How does a binder grip a surface where greasy patches lie among charges of both signs? This site on a bacterial thioesterase domain-containing protein is made mostly of strands and loops that expose aromatic, aliphatic, acidic and basic side chains. The binder, a nanobody, has to cover the nonpolar parts while giving the polar ones partners to replace the water they lose.

Target sequence: MHWHETNVTVRFNEADQWGMVWYANYFAYVEVARTEVLESVDLLPNQLVDLGFIAPIIHLECDYKAPARYNQKLTVRLTLLPQDVARLVFAFEIVDAEDRTCMVRGSTHQVLLKSNGTMVYKLKGELEKRIHRLARYFEVGTMH

Starting nanobody: EVQLVESGGGLVQAGGSLRLSCVASGIIVEDNLLAWYRQPPGNERDWVATIYVNEPFYADSVKGRFTVSRDNAKNTLYLQMNSLEPEDTATYYCWDQNNKIWGQGTLVTVSS

In silico complex, binder last:
């Protein structure tokens, strides 16, 4: 298994009045990592639309273990979970870049739809090729 | 050193149940992405179930029949297998995705 890692530093405007990263900003950090990976396999949102598909987020999970603070250096760790259906489930963990203390962990769930909004039940064609490249990047076992 | 040791396999009649265990050492199961895979005789190793944080994930072929769970105090991953079918016959492996470590496997045989 491969965890994709990306470093971010908490900016001033990302902390709340308690000095802690506002709970929703962690998903912006996850988005940075997800974008890097999707770009590497030609699955950015605009590229997916060009193939006739969309992949909206339908579910998020986040377990808040410890607060991150202004100017803290964080590592976003991202991996792809195996799925039999046309879904993208990314597991994530955000840790302190130096001591690896876990700040948050969870998952993002995307469903693959045709542009007309109907479900994709079976991967075919160019979409299938790119999803398989994504799976190989993370060394996910056999995806069916 | 990371080790995963499976147990609980055996012979069972169709419709029966088994609970597999994977005892981990050298890792903390709560902190790791852990999964069950199975290898039917003469076939490739197939994904069965994954647990991460509090979320379980299942292959379609086992949804509703199998339950993955963990006991953090015992540092153990479980697979509860109900309504077993002959097609479930395989060697079952515990997998730690973080360290890329397999267990030795436990054989499950489901007779007609």
């Amino acid at each position: 298994m491969h965890w994709h890692e990306t470093n971010v530093t908490v900016r001033f405007n990302e902390a709340d009045q308690w000095g802690m990263v506002w709970y929703a900003n962690y998903f912006a950090y996850v988005e940075v990592a997800r974008t890097e990976v999707l770009e590497s396999v030609d699955l950015l949102p605009n590229q997916l639309v060009d193939l006739g598909f969309i992949a909206p987020i339908i579910h998020l999970e986040c377990d808040y273990k410890a607060p991150a603070r202004y100017n803290q250096k964080l590592t976003v760790r991202l991996t792809l979970l195996p799925q039999d259906v046309a879904r993208l489930v990314f597991a994530f963990e955000i840790v302190d870049a130096e001591d690896r203390t876990c700040m948050v962990r969870g998952s993002t769930h995307q469903v693959l739809l045709k542009s007309n909004g109907t479900m994709v039940y079976k991967l075919k064609g160019e979409l299938e090729k790119r999803i398989h490249r994504l799976a190989r990047y993370f060394e996910v076992g056999t995806m069916h | 050193e990371v080790q995963l040791v499976e147990s609980g396999g055996g012979l069972v009649q169709a419709g029966g149940s088994l609970r597999l265990s994977c005892v981990a050492s050298g890792i903390i199961v709560e902190d790791n992405l852990l999964a069950w895979y199975r290898q039917p005789p003469g076939n490739e190793r197939d994904w069965v179930a994954t647990i991460y944080v509090n979320e379980p994930f299942y292959a379609d072929s086992v949804k509703g029949r199998f339950t993955v769970s963990r006991d953090n105090a015992k540092n153990t991953l479980y697979l509860q297998m109900n309504s077993l079918e002959p097609e479930d016959t395989a060697t079952y492996y515990c997998w730690d995705q973080n360290n890329k470590i397999w267990g030795q496997g436990t054989l499950v045989t489901v007779s007609s």

All structures and binding changes described here are computed predictions, not experimental observations. Residues are numbered sequentially along each chain, without an antibody numbering scheme. Each trial edits the working design, meaning the best nanobody so far.

## Trial 1: N54R, Q97H, K100Q

What happens when N54R in CDR2 accompanies Q97H and K100Q in CDR3?

Result: The variant is predicted to bind better than the start and becomes the working design. N54 has no steady partner, whereas R54 forms a salt bridge with target D63. Q97 rests against target M1; the H97 ring instead lies against target H2, W3 and T79, hydrogen bonding to T79 and the H2 backbone. K100Q trades contact with target M1 and a salt bridge to E139 for contact with H2. The new interactions plausibly outweigh the lost ones.

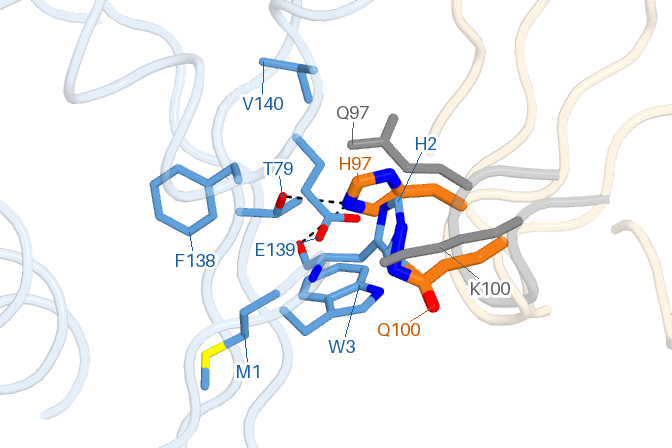
Q97H and K100Q near target M1, H2, W3, T79 and E139, with old side chains gray, new ones orange and target residues blue. The close-ups each come from a single predicted structure, whose polar contacts are dashed; only those that persist from model to model count as bonds in the text.

## Trial 2: D31E, Q100E

How does the design respond to D31E in CDR1 and Q100E in CDR3?

Result: It underperforms badly in silico, and neither edit is kept. In the working design, D31 pairs with target R105 and Q100 touches target H2. The variant cannot be placed reliably, so whether the longer acid or the added charge is responsible stays unknown.

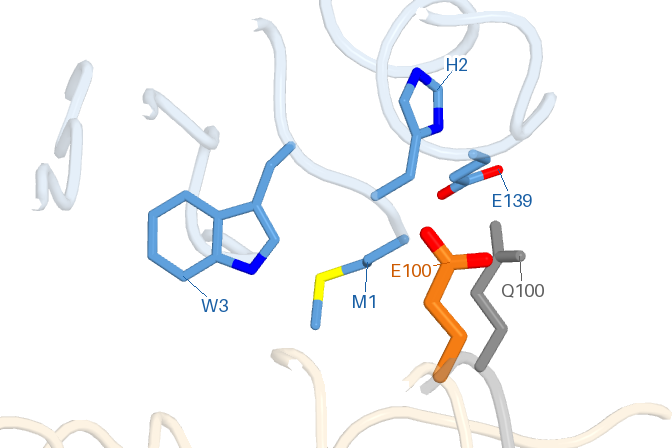
Q100E beside target M1, H2, W3 and E139.

## Trial 3: F57W, Q100N

What comes of enlarging a CDR2 ring with F57W while shortening a CDR3 amide with Q100N?

Result: The pair is predicted to destabilize the complex greatly and is dropped. F57 sits against target L81, V89 and H109, and Q100 against target H2. No dependable binding geometry emerges for the variant. Tryptophan may be too bulky for that patch, but the shorter amide could also contribute.

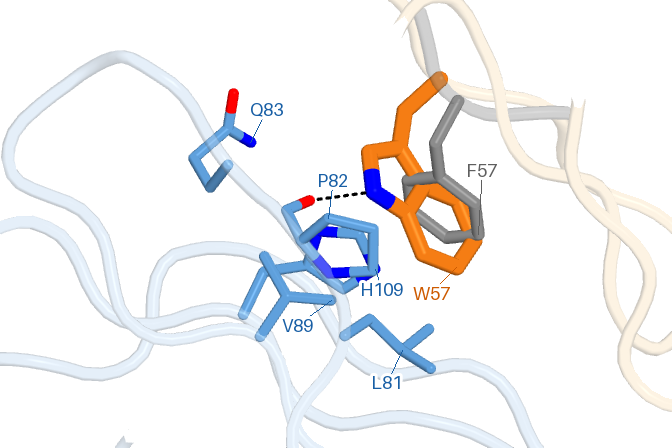
F57W with target L81, V89 and H109.

## Trial 4: H97Q

What does H97Q, which restores the starting residue in CDR3, do alone?

Result: This variant is predicted to bind worse, so H97 stays. Glutamine still touches target H2 and W3 and hydrogen bonds to T79, but it loses the packing against T79 and the bond to the H2 backbone. The flat histidine ring seems better able to combine these roles, which suggests it contributes to the gain in trial 1.

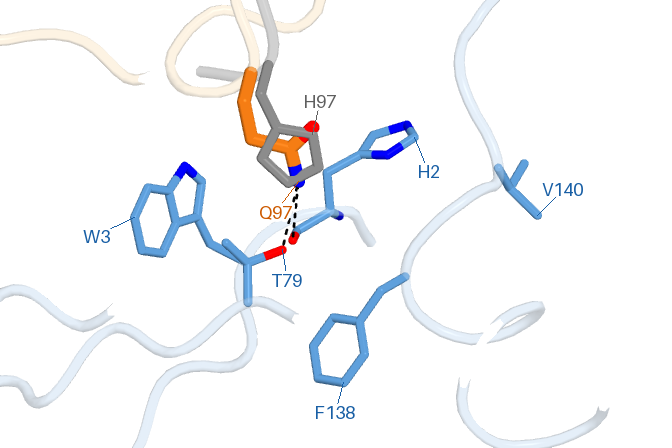
H97Q among target H2, W3 and T79.

## Trial 5: T50I

How does T50I, a larger and more hydrophobic residue in CDR2, fare?

Result: It underperforms in silico, and T50 remains. Threonine only grazes target L81 and P82. Isoleucine packs against P82, and binder H97 and Q100 gain contacts with target M1. However, binder Y52 loses target W3, while binder E55 loses its packing with target E61 and its hydrogen bond to S107. The added bulk may nudge CDR2 away from more valuable partners.

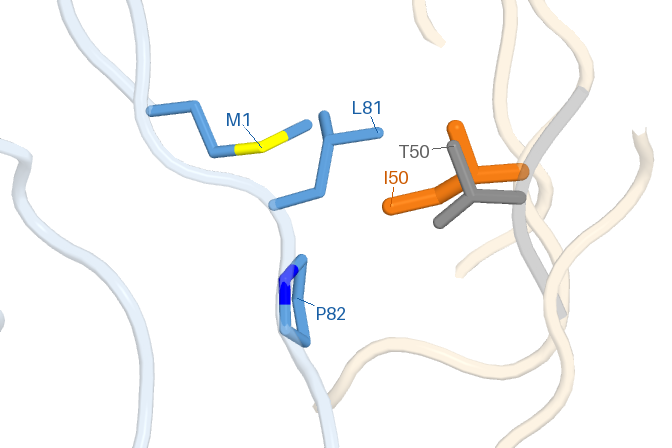
T50I with target M1, L81 and P82.

## Trial 6: Y52W

What is the effect of exchanging one CDR2 aromatic for another with Y52W?

Result: The edit is predicted to stabilize the complex and joins the working design. Tyrosine contacts target W3, A91 and G106 and hydrogen bonds to the F92 backbone. Tryptophan keeps W3 and A91, adds packing against R105, and bonds to the G106 backbone instead. Its broader ring probably covers these strands more fully while still offering a hydrogen bond donor.

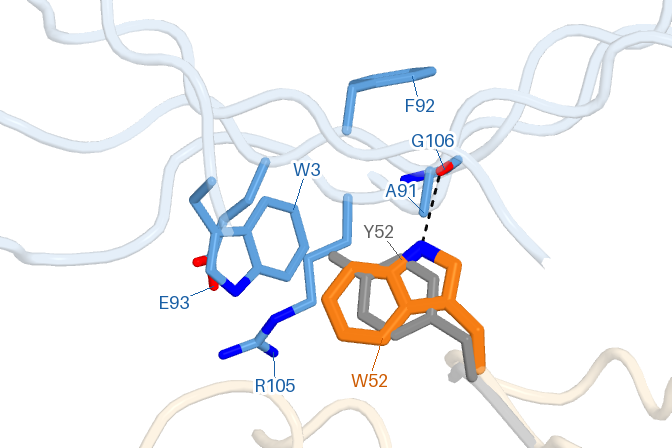
Y52W amid target W3, A91, F92, R105 and G106.

## Trial 7: L33I, V53D

What follows from combining L33I in CDR1 with V53D in CDR2?

Result: The combination outperforms the working design in silico, and both edits carry forward. I33 touches target W3 and L81, as leucine does. V53 lies against target D63 and R105; D53 keeps the R105 contact and gains a salt bridge to target K65, though it sits near the like-charged D63. Binder W52 also picks up target E93. The new charge pair may outweigh the repulsion, but neither edit is tested alone.

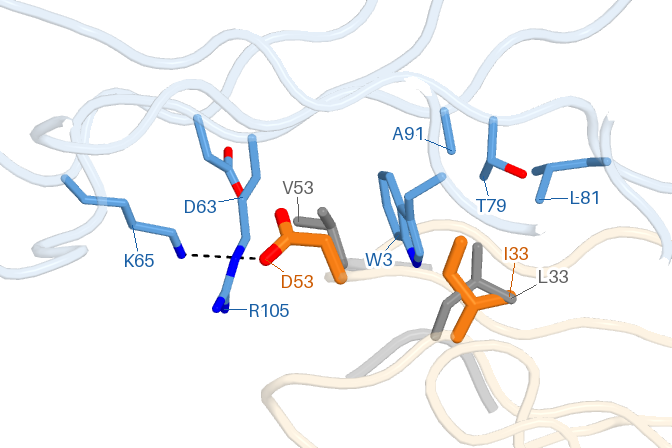
L33I and V53D with target W3, D63, K65, L81 and R105.

## Trial 8: W52F, N98E

How do W52F in CDR2 and N98E in CDR3 perform together?

Result: The design is predicted to bind worse, and both are set aside. F52 retains target A91 and R105 but loses W3, E93 and the bond to the G106 backbone, for which it has no donor. N98 simply rests on target W3, whereas E98 hydrogen bonds to it and forms a salt bridge with target R77. Those gains may fail to repay the losses at position 52.

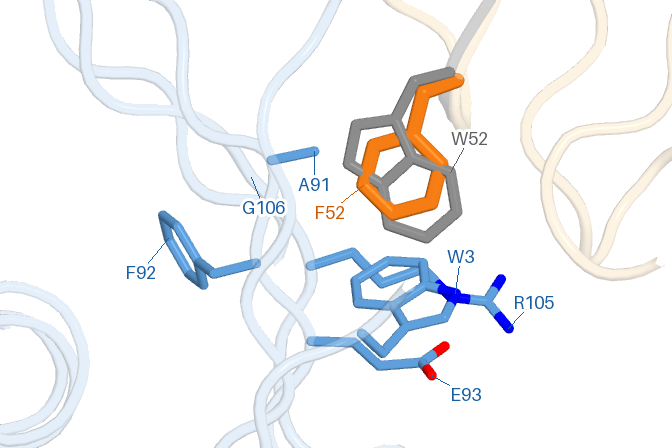
W52F near target W3, A91, E93, R105 and G106.

## Trial 9: I33Y

What if I33Y puts an aromatic ring into CDR1?

Result: The edit is predicted to destabilize the complex severely, so I33 is retained. Isoleucine fits against target W3 and L81, while the tyrosine variant yields no trustworthy placement. Since leucine and isoleucine both make these contacts, the space likely suits a compact aliphatic group better than a long ring with a polar tip.

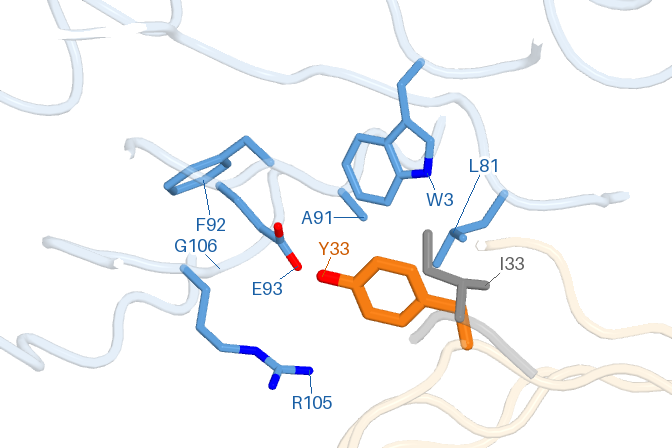
I33Y with target W3, L81, A91 and R105.

## Trial 10: W52S

What does a small polar residue do in CDR2, with W52S?

Result: The variant is predicted to bind far worse and is discarded. Its position on the target is unresolved. Serine could hardly span target W3, A91, E93 and R105 as tryptophan does, so lost packing is the likely cause, in line with tryptophan's advantage over tyrosine.

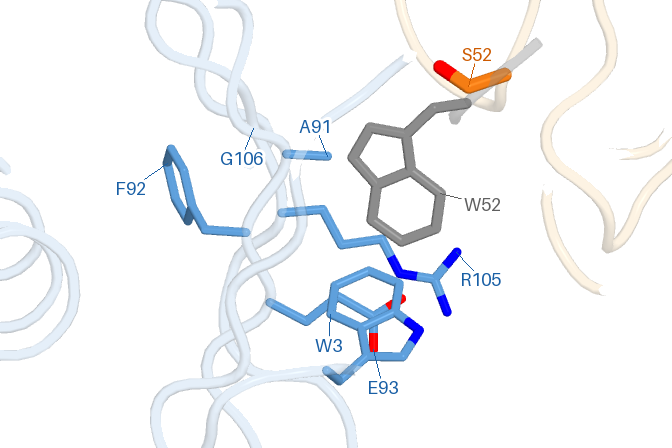
W52S beside target W3, A91, E93 and R105.

## Trial 11: R54A, N98I

How do two nonpolar replacements, R54A in CDR2 and N98I in CDR3, affect the design?

Result: In silico it underperforms by a wide margin, leaving the working design unchanged. Alanine cannot make R54's salt bridge to target D63, and isoleucine puts a branched hydrocarbon where N98 meets target W3. Without a reliable model of this complex, the loss cannot be traced to either edit.

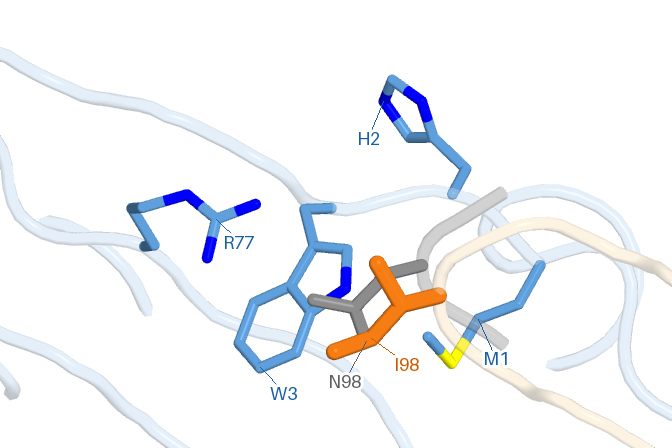
N98I near target M1, H2, W3 and R77.

## Trial 12: F57W, A59P

What happens when F57W is paired with A59P, also in CDR2?

Result: The nanobody is predicted to bind much worse, and neither edit survives. W57 keeps target H109 but loses phenylalanine's contacts with L81 and V89. P59 presses against target D84, which alanine only brushes. Binder T50 gains packing with target L81, and binder D60 escapes its close approach to the like-charged D84. Both trials containing F57W fare poorly, which points to the larger ring, although proline may also distort the backbone.

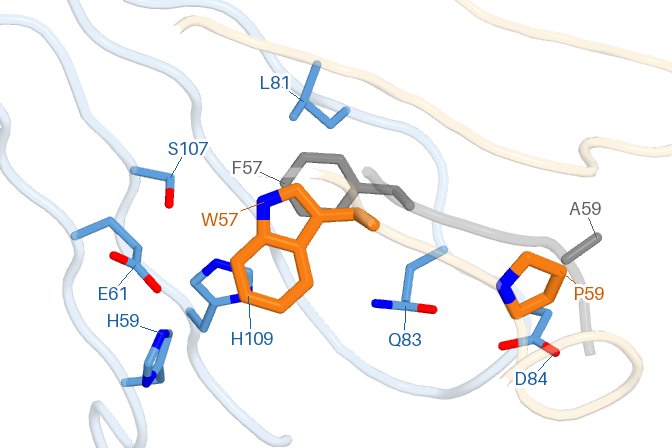
F57W and A59P with target L81, Q83, D84 and H109.

## Trial 13: E30L, F57L, N98L

What does a leucine in each CDR bring, through E30L, F57L and N98L?

Result: Together they are predicted to destabilize the complex strongly and are not adopted. E30 skims target R105, and L30 has no steady partner. L57 holds target L81 and V89 but loses H109. L98 leaves target W3 for M1, adding a hydrogen bond between backbones.

The whole nanobody shifts. Binder A35, Y37 and W47 gain interactions with target P82, while binder D31 loses its salt bridge to target R105, and I33 and W52 lose target W3. Giving up these central contacts probably explains the decline, but which edit drives the shift is unclear.

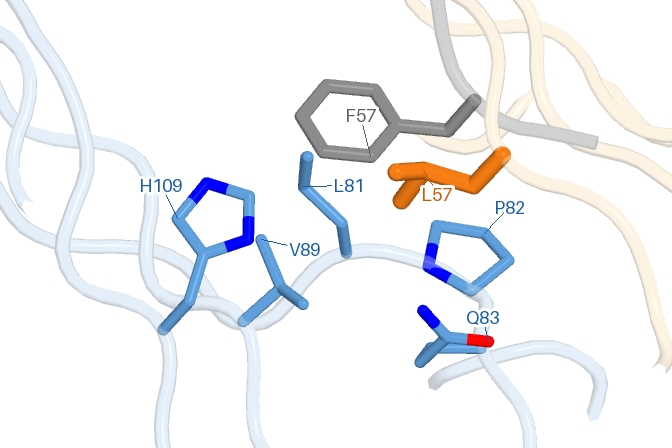
F57L among target L81, P82, V89 and H109.

## Trial 14: W52Y, E55H, H97Q

What comes of two reversions, W52Y and H97Q, alongside E55H in CDR2?

Result: The variant underperforms heavily in silico, so the working design stands. No credible bound arrangement is found. Trials 4 and 6 already favor H97 and W52 over these replacements. E55H also removes a carboxylate that hydrogen bonds to target S107 and H109 while lying beside the acidic E61, but its own share of the loss is unknown.

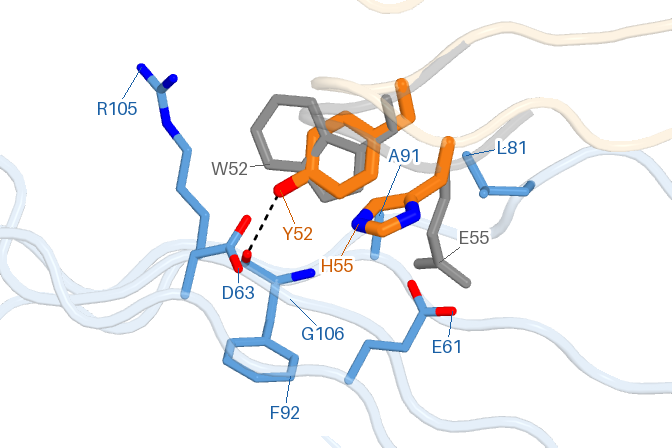
W52Y and E55H with target E61, D63, A91, R105 and G106.

## Trial 15: T50R

How does the design take a long, positive side chain in CDR2, with T50R?

Result: It is predicted to bind far worse, and threonine is kept. T50 lies at the fringe of target L81 and P82, and the arginine variant cannot be positioned with confidence. Those nonpolar neighbors offer no countercharge. As isoleucine also does worse, limited room is a reasonable explanation for both.

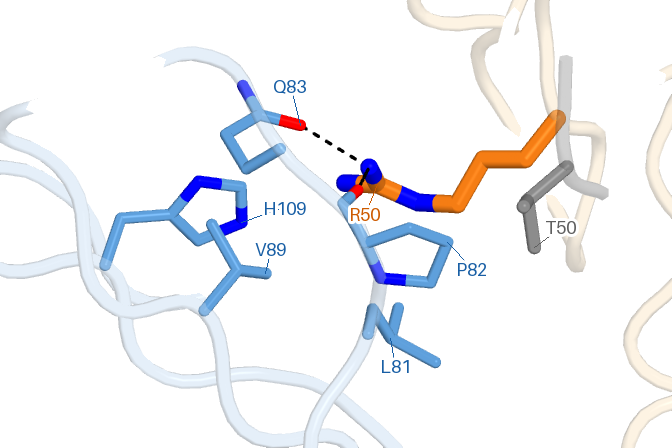
T50R near target L81, P82 and V89.

## Trial 16: D31S, E55N

What is the effect of neutralizing two acids, with D31S in CDR1 and E55N in CDR2?

Result: The edits are predicted to destabilize the complex sharply, and both are dropped. S31 makes only glancing contact with target R105, where D31 forms a salt bridge. N55 removes the like-charge pairing with target E61 and hydrogen bonds to it, but loses the bonds to target S107 and H109. Binder D53 gains a salt bridge to R105, apparently too little to replace what the two acids supply.

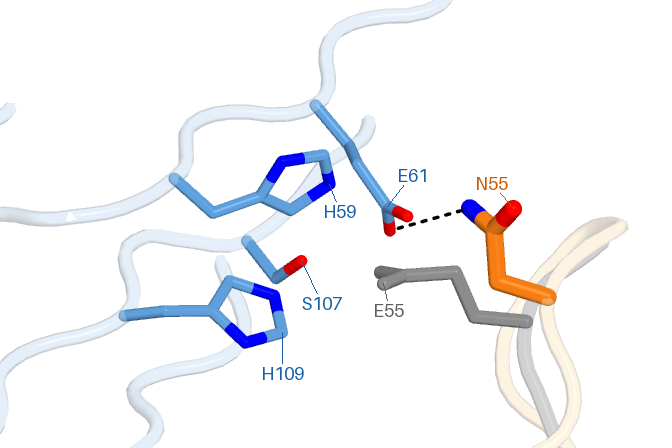
E55N with target H59, E61, S107 and H109.

## The resulting design

The best design overall comes from trial 7. It carries L33I, Y52W, V53D, N54R, Q97H and K100Q, has a confidently modelled interface, and is predicted to bind far better than the start.

Final nanobody: EVQLVESGGGLVQAGGSLRLSCVASGIIVEDNILAWYRQPPGNERDWVATIWDREPFYADSVKGRFTVSRDNAKNTLYLQMNSLEPEDTATYYCWDHNNQIWGQGTLVTVSS

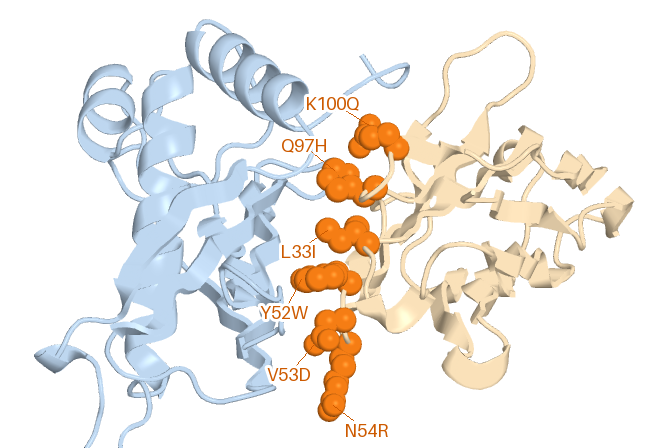
The whole final complex, with the target pale blue, the binder pale orange and side chains that differ from the start as orange spheres.

## What does this target want from a binder?

The predictions favor closely fitted packing around target W3 and L81. Single edits support tryptophan at binder position 52 and histidine at 97, both rings that combine packing with a hydrogen bond to the target backbone. The best design also has a compact aliphatic residue at 33 and phenylalanine at 57, which spans target L81, V89 and H109. Binder N98 and Q100 rest on target W3 and H2, while framework W47 meets target P82 and Q83.

Around this core, the predictions favor polar groups with specific partners: binder D31 with target R105, D53 with target K65, R54 with target D63, and E55 with target S107 and H109. This evidence comes from combined edits and is less certain, but it suggests that a nearby like charge is tolerable when a side chain has good partners.

They disfavor larger residues at binder position 50, tyrosine at 33, a small residue at 52, neutralizing 31 and 55 together, and probably tryptophan at 57. In these models, new contacts at the rim do not make up for losing those at the center.